The binder covers a patch of β-strands and neighbouring loops where hydrophobic side chains, polar groups and exposed backbone lie close together. This surface belongs to a BclA C-terminal domain-containing protein from Oscillospiraceae, and the binder is a nanobody.

Target sequence: MEFDRNALSYGTDISHTAGSSDFTINQPGVYSVQFHGVLSPADSDSFPANIVTSLESDGSIVPGASVPYNFQSAGDSTPQSFSVPLVVSKAPTTLQVVPTGSGYQASAIALDITRLGDIPT

Starting nanobody: QVQLVESGGGLVQPGGSLRLSCVDSRSIANRLILNWYRQAPGKERELVAALYIDYPPEYADSVKGRFTISRDNAKNTVYLQMRDLKPEDTAVYYCNLYGSGRYGDSPWGQGTQVTVSS

Here is the predicted structure of the unmutated complex.
């Protein structure tokens, strides 16, 4: 899932190039990650058609950051969101929002990543 | 090669029960979506049950309360427990499993025939 702009950026702990699917975490720490978007089926096959939208960290699924939906028709749409804490133990770490299953279109998408602090000892 | 092998179908009387199995040659532990579809003669393939990572399963309205999808990761197997079978449930049943970031990339198996008749 590609995000076409950076609405607000602070510091260097998190970097993203507009239009990229990659969000790079440049410092180990505890992060809050929040996603919102509207998904609809794209050029669809038969219905119902299912999709799961997930947060991936270096290609691995982040537990608790997966949201399923079952599209009933070509005109269907769904708001999707998740909010999860994430321990980032190494840098760089790449985060992505990855849909799995049905072909999709996405609109009104936002990913908010906030560093909460250092990893507790 | 990835191969999905469906089994457990057969001829059963109305009100009867069957348990379908779908065995994958690869680990299913990382699969995000585990599906059972069915296709009756002359009809489109329809989604019957879906099991998502970290979410409750979903069912077609026509099978809610009668069918249960489950998984056994140690055996790389997905199950469909069918109870109170009706003639309308007669179809070839297929499984389909999705890994992360993939769209319709699992090949369909041969399926397993379920026939409900008196």
């Amino acid at each position: 899932m590609e995000f076409d702009r950076n609405a607000l950026s602070y510091g260097t702990d998190i970097s993203h190039t507009a239009g990229s699917s990659d969000f790079t975490i440049n410092q180990p720490g505890v992060y809050s990650v929040q996603f919102h978007g509207v998904l609809s089926p794209a050029d669809s096959d038969s219905f119902p058609a299912n999709i799961v939208t997930s947060l991936e960290s270096d290609g691995s699924i982040v537990p608790g950051a997966s949201v399923p939906y079952n599209f009933q028709s070509a005109g269907d749409s769904t708001p999707q969101s998740f909010s999860v804490p994430l321990v980032v133990s190494k840098a760089p770490t790449t985060l992505q929002v990855v849909p799995t299953g049905s072909g999709y279109q996405a609109s009104a998408i936002a990913l908010d990543i906030t560093r909460l602090g250092d990893i507790p000892t | 090669q990835v191969q999905l092998v469906e089994s457990g179908g057969g001829l059963v009387q109305p009100g009867g029960s069957l348990r379908l199995s779908c065995v994958d040659s690869r680990s299913i532990a990382n699969r995000l979506i585990l599906n059972w579809y069915r296709q009756a003669p002359g009809k489109e393939r329809e989604l019957v049950a879906a099991l998502y990572i970290d979410y409750p399963p979903e069912y077609a309205d026509s099978v809610k309360g009668r069918f249960t999808i489950s998984r056994d990761n140690a055996k790389n197997t997905v199950y469909l427990q069918m109870r109170d079978l009706k003639p309308e449930d007669t179809a070839v049943y297929y499984c389909n499993l999705y890994g992360s970031g993939r769209y319709g990339d699992s090949p369909w198996g041969q399926g397993t025939q379920v026939t409900v008749s008196s």

Numbering runs sequentially along each chain, not by an antibody scheme, and residues are the binder's unless assigned to the target. All structures and binding outcomes here are computed, with nothing measured.

At the start, L32 and I33 of CDR1 rest against the target, and N35 hydrogen-bonds to target N50. In CDR2, Y52 and Y55 both meet target P68, while CDR3 reaches target E56, T100, G101 and Y104. Each mutant is made from, and compared with, the working design, meaning the best so far.

## Mutant 1

What happens with Y52W+G99D, which enlarges a CDR2 ring and adds an acid to CDR3?

Result: The modelled interaction gets weaker, so the starting design stays. Y52 lay against target N50, V52 and P68, and G99 only grazed target T100. The mutant cannot be placed reliably on the target. The larger ring or the new charge may fit poorly, but their effects cannot be separated.

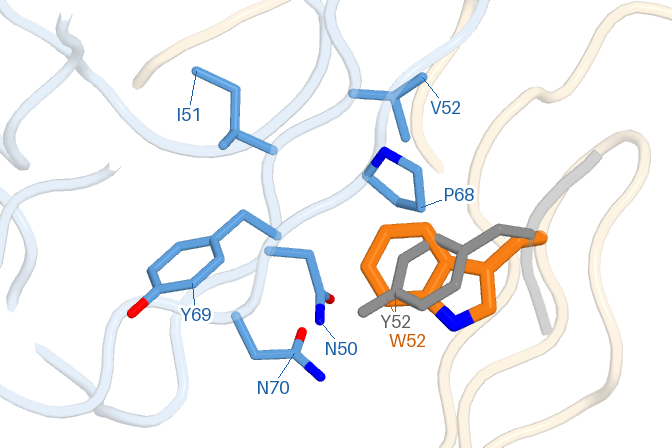
Y52W with the old side chain in gray, the new one in orange and target residues, including N50, V52 and P68, in blue. Only one of the repeated predictions is pictured each time, with dashes for its possible hydrogen bonds; the description keeps to bonds found in a majority of the models.

## Mutant 2

How does L32V+D54E+G101R fare, with one mutation in each CDR?

Result: It is predicted to be helpful and becomes the working design. V32 keeps leucine's contacts with target I61 and T100 and adds target V52. D54 only brushed the target loop, whereas E54, one carbon longer, rests on target P63 and hydrogen-bonds to the backbone of target G64. R101 makes little contact and loses glycine's backbone bond to target T100.

Elsewhere, I53 meets target I61 and E58 bonds to target N70, while S100 releases target E56. Better fit at 32 and longer reach at 54 are plausible causes, though neither is isolated here.

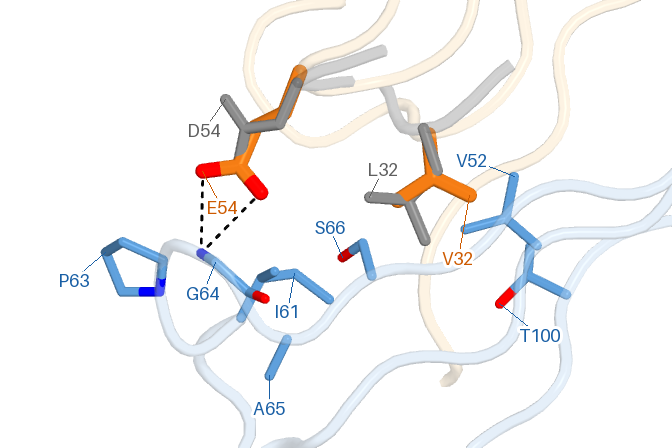
L32V and D54E beside target V52, I61, P63, G64 and T100.

## Mutant 3

What does A50L+Y52N+I53S do to CDR2?

Result: The modelled interaction becomes much weaker, and the mutant is dropped. Y52 both packed against and hydrogen-bonded to the target, I53 touched target I61, and A50 scarcely reached target N50. No dependable pose emerges. Small polar side chains probably cannot replace the packing at 52 and 53, although leucine could also crowd position 50.

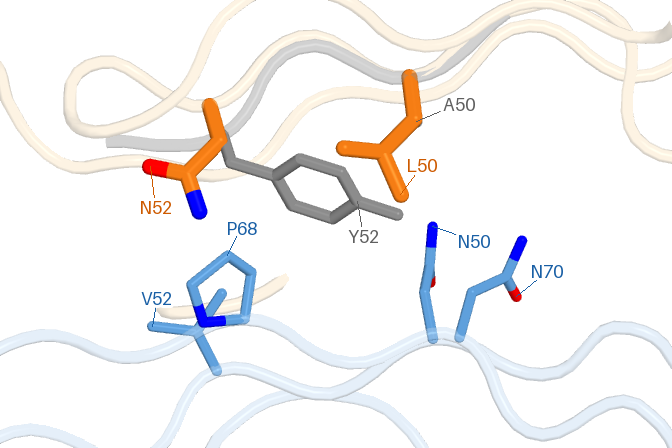
Y52N and A50L, laid onto the earlier design's pose, near target N50, V52, P68 and N70.

## Mutant 4

N35V+S100T puts β-branched residues into CDR1 and CDR3. What follows?

Result: The pair is predicted to be harmful and is not kept. V35 still touches target N50 but cannot make asparagine's hydrogen bond. The new threonine and R101 engage target E56, and Y37 reaches target P48 and N50. However, V32 leaves target V52 and I61, and Y55 leaves target V67. The added contacts apparently do not repay those losses.

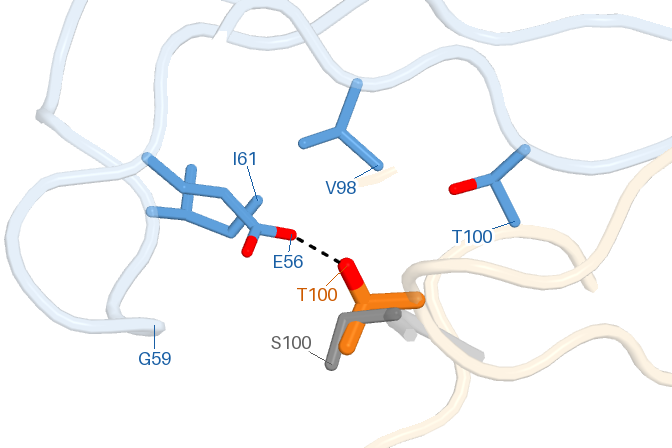
S100T near target E56, G59, I61, V98 and T100.

## Mutant 5

What comes of two conservative mutations, E54D+Y98F?

Result: They weaken the modelled interaction, so the working design stands. The shorter D54 loses the bond to the backbone of target G64 and only skims that loop. In CDR3, F98 touches target G101 as tyrosine did. R101 gains a salt bridge to target E56, while V32 loses target I61. Reduced reach at 54 is a likely cost, though the missing hydroxyl at 98 may matter too.

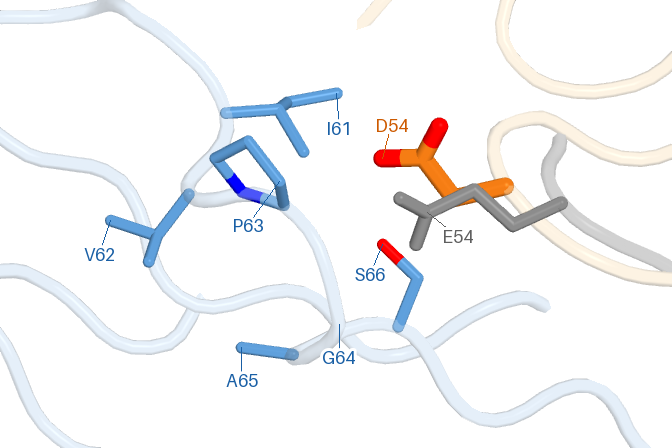
E54D beside the target stretch from I61 to S66.

## Mutant 6

How does CDR2 respond to I53T+Y55L+E58N?

Result: This set is predicted to be very harmful and is discarded. Previously I53 lay on target I61, Y55 covered target V67 and P68 while bonding to the backbone of target S66, and E58 bonded to target N70. All three footholds change at once, and without a trustworthy pose the loss cannot be traced to one.

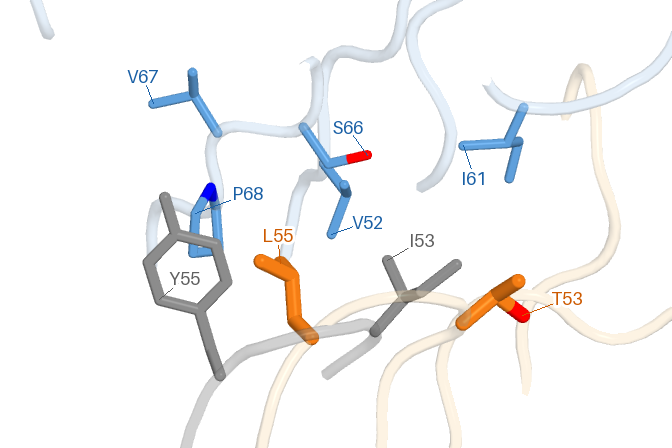
Y55L and I53T with target V52, I61, S66, V67 and P68.

## Mutant 7

What about R31I+Y55H, which removes a CDR1 charge and shrinks a CDR2 ring?

Result: The modelled interaction gets stronger, and both mutations enter the working design. Neither residue at 31 touches the target consistently. H55 stays on target P68 but gives up target S66 and V67, and E58 loses target N70. Meanwhile Y98 gains target T100, and S100 meets target I61 and bonds to the backbone of target G59. CDR3 may be settling more closely, but contacts at the mutated positions do not explain the gain.

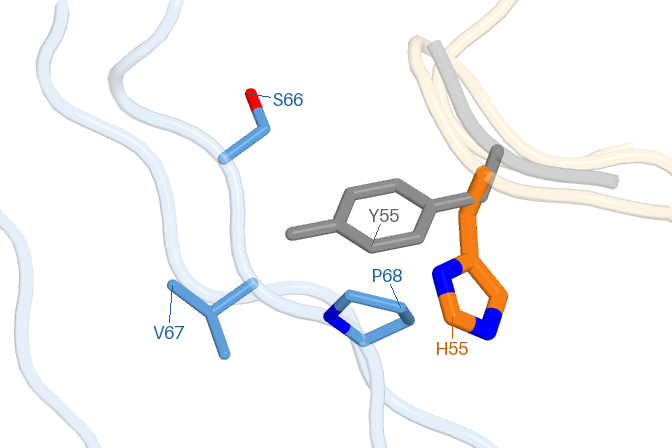
Y55H next to target S66, V67 and P68.

## Mutant 8

Where does N35Y+Y52M+I53N lead?

Result: It leads to a far weaker modelled interaction and is set aside. N35 and Y52 each hydrogen-bonded to target N50, while Y52 and I53 supplied hydrophobic packing. The mutant has no reliable placement. Bulk at 35, loss of the ring at 52 and polarity at 53 could each contribute.

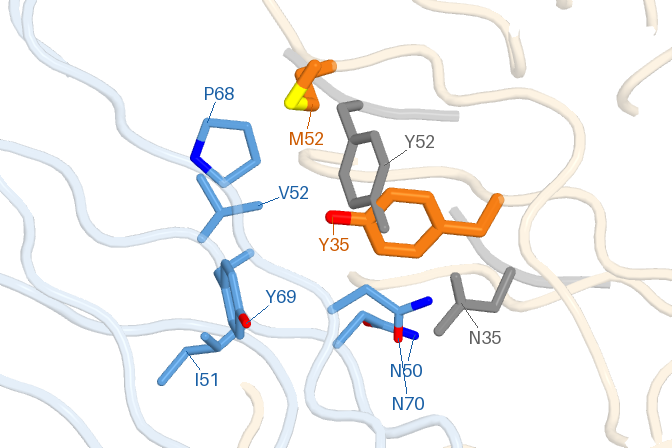
Y52M and N35Y around target N50, I51, V52 and P68.

## Mutant 9

V32S+R101K makes one position polar and swaps the basic group at another. What is the effect?

Result: The change is predicted to be harmful and is not carried forward. S32 retains target V52 but loses target I61 and T100. In the working design, R101 has a backbone bond to target E56 and lies against target E56 and V98, and lysine keeps only the bond. Thinner packing at either site could account for the decline.

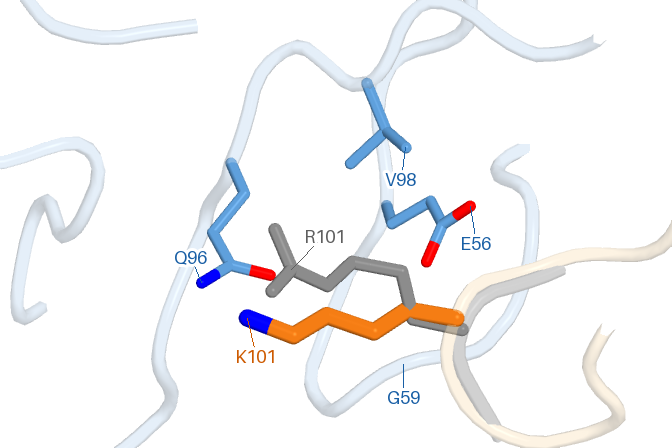
R101K near target E56, G59, Q96 and V98.

## Mutant 10

What happens when V32L+H55Y+Y98F restores two starting residues and removes a CDR3 hydroxyl?

Result: The modelled interaction weakens sharply, leaving the working design in place. Y55 recovers target S66 and V67, but L32 loses target V52 and F98 loses target T100. I53 also leaves target I61, and the hydrogen bonds from S100 and R101 disappear. A local gain at 55 seems to be outweighed by loosening across all three CDRs.

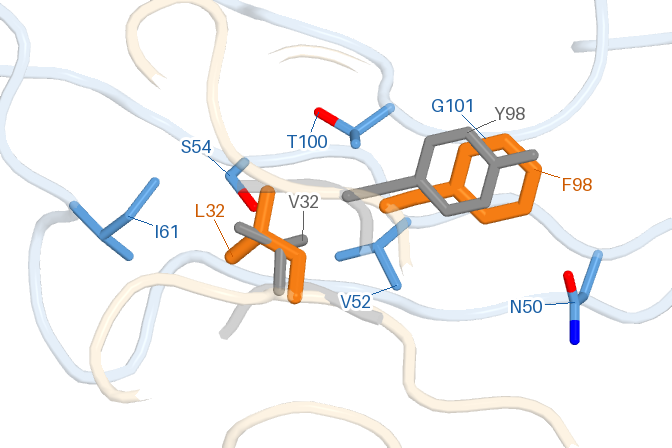
V32L and Y98F with target V52, I61, T100 and G101.

## Mutant 11

How do three larger side chains, V32W+H55W+S100R, perform?

Result: Together they are predicted to be very harmful, and none is kept. W32 misses target V52, while W55 stays on target P68 and bonds to the backbone of target S66. R100 and R101 both form salt bridges with target E56, but R101 loses its backbone bond and packing there, and Y98 loses target T100. Surface salt bridges compete with water and may be poor compensation for a close fit.

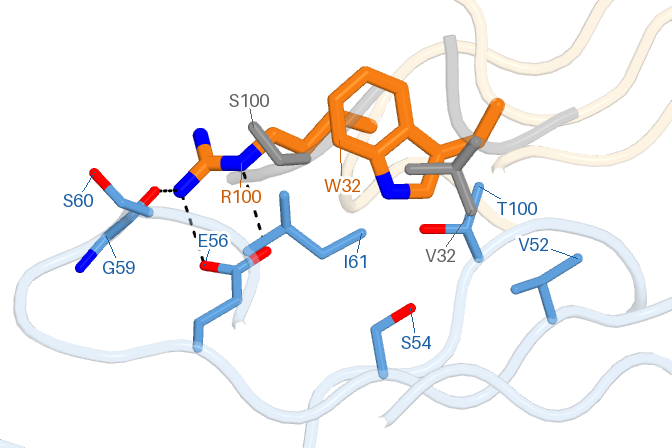
V32W and S100R near target V52, E56, G59, I61 and T100.

## Mutant 12

What does V32A+R102I change, trimming CDR1 and removing a CDR3 charge?

Result: The modelled interaction gets much weaker, so the pair is dropped. A32 no longer reaches target I61. R102 lay against target G59 with a backbone-to-backbone hydrogen bond, whereas I102 makes no lasting contact. Y98, S100 and R101 also lose contacts, despite new bonds from N30 and G99. Isoleucine has the same backbone groups as arginine, so the lost bond suggests that CDR3 shifts.

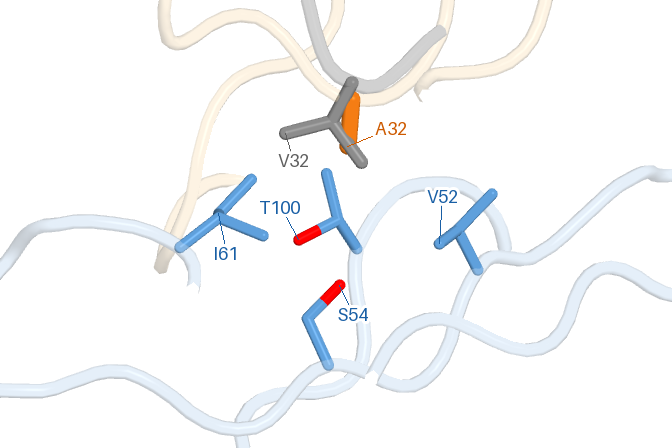
V32A beside target V52, S54, I61 and T100.

## Mutant 13

Y52N+R101W takes an aromatic ring from CDR2 and adds one to CDR3. How does that trade turn out?

Result: It is predicted to be highly harmful and is not adopted. Y52 covered target N50, V52 and P68, and R101 lay along target E56 and V98. No convincing pose is found, as with the earlier mutant containing Y52N. That casts suspicion on losing the tyrosine without clearing the tryptophan.

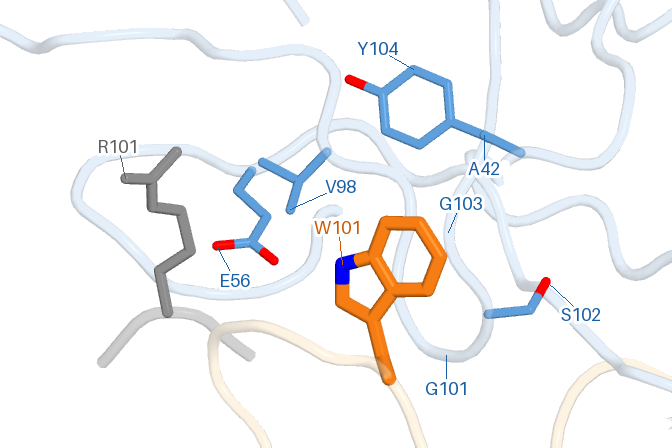
R101W, laid onto the earlier design's pose, near target E56, V98, G101 and Y104.

## Mutant 14

What does R101T do on its own?

Result: The modelled interaction gets stronger, and T101 joins the working design. Threonine keeps the backbone bond to target E56 and adds a side-chain hydrogen bond to it, while arginine's packing on target E56 and V98 goes. A short hydroxyl-bearing side chain appears to suit this carboxylate better than a long, flexible cation.

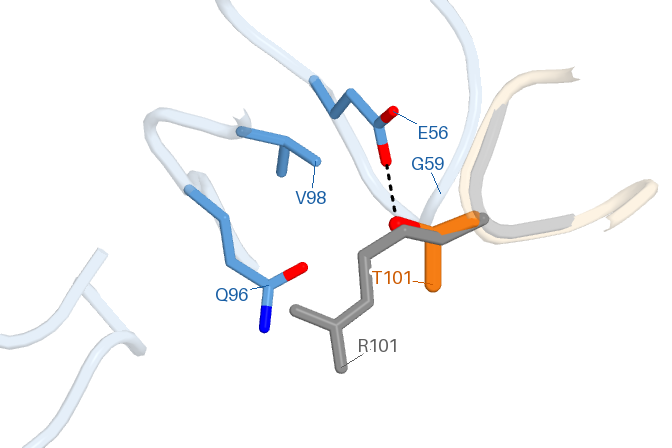
R101T with target E56, G59, Q96 and V98.

## Mutant 15

What follows from the modest enlargements in V32L+G99S?

Result: The pair is predicted to be very harmful and is left out. L32 touches target V52, I61 and T100 just as valine did, and S99, like glycine, only grazes target T100. These contacts do not explain the drop.

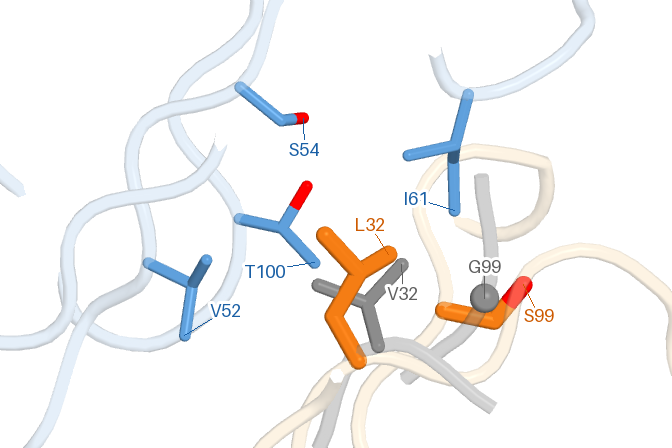
V32L and G99S near target V52, S54, I61 and T100.

## Mutant 16

How does V32L fare alone?

Result: The modelled interaction is much weaker, so valine stays. L32 keeps target I61 and T100 but loses target V52, and here the cost belongs to this one mutation. Leucine kept that contact in the previous mutant and still fared badly, so valine's compact, β-branched shape may matter more than any single contact.

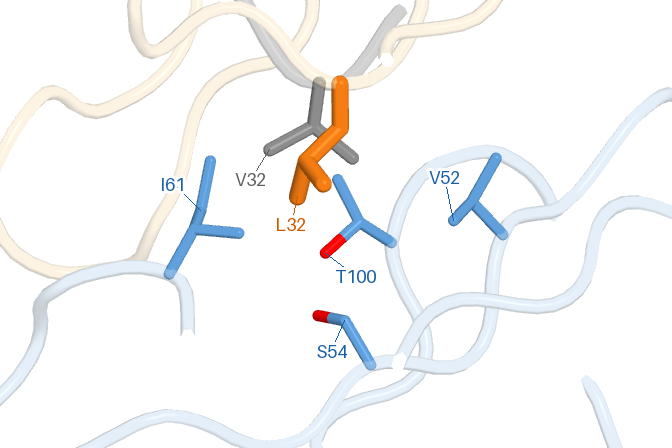
V32L beside target V52, S54, I61 and T100.

## The resulting design

The best design carries R31I+L32V+D54E+Y55H+G101T. Its modelled interaction is far stronger than that of the start, and its interface is predicted with confidence.

Final nanobody: QVQLVESGGGLVQPGGSLRLSCVDSRSIANIVILNWYRQAPGKERELVAALYIEHPPEYADSVKGRFTISRDNAKNTVYLQMRDLKPEDTAVYYCNLYGSTRYGDSPWGQGTQVTVSS

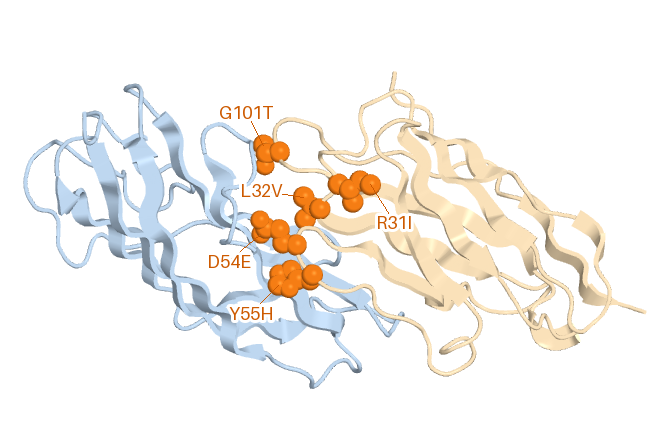
The whole final complex, with the target in pale blue, the binder in pale orange and side chains that differ from the start as orange spheres.

## What the predictions favor

In CDR1, the predictions favor valine at 32, against target V52, I61 and T100. Leucine is much worse there, and mutants containing alanine, serine or tryptophan also lose ground, though alongside other mutations. I33 lies along target N50 to V52 and framework L47 meets target P48, but neither is varied.

Around target N50, the favored design keeps hydrogen bonds from N35 and Y52, with the tyrosine ring also covering target V52 and P68. It has hydrophobic I53 on target I61, a glutamate at 54 long enough to reach the backbone of target G64, and H55 on target P68. In the final model H55 also bonds to the backbone of target S66. These preferences come from combined mutations, so each is less certain.

In CDR3, the predictions favor small hydroxyl-bearing residues, most clearly T101 facing target E56 and more tentatively S100 by the backbone of target G59. Y98 rests on target T100 and G101, and the backbone of R102 pairs with that of target G59.

The models argue against resizing position 32, stripping aromatic and hydrophobic packing from 52 and 53, and giving up close fit for salt bridges to target E56.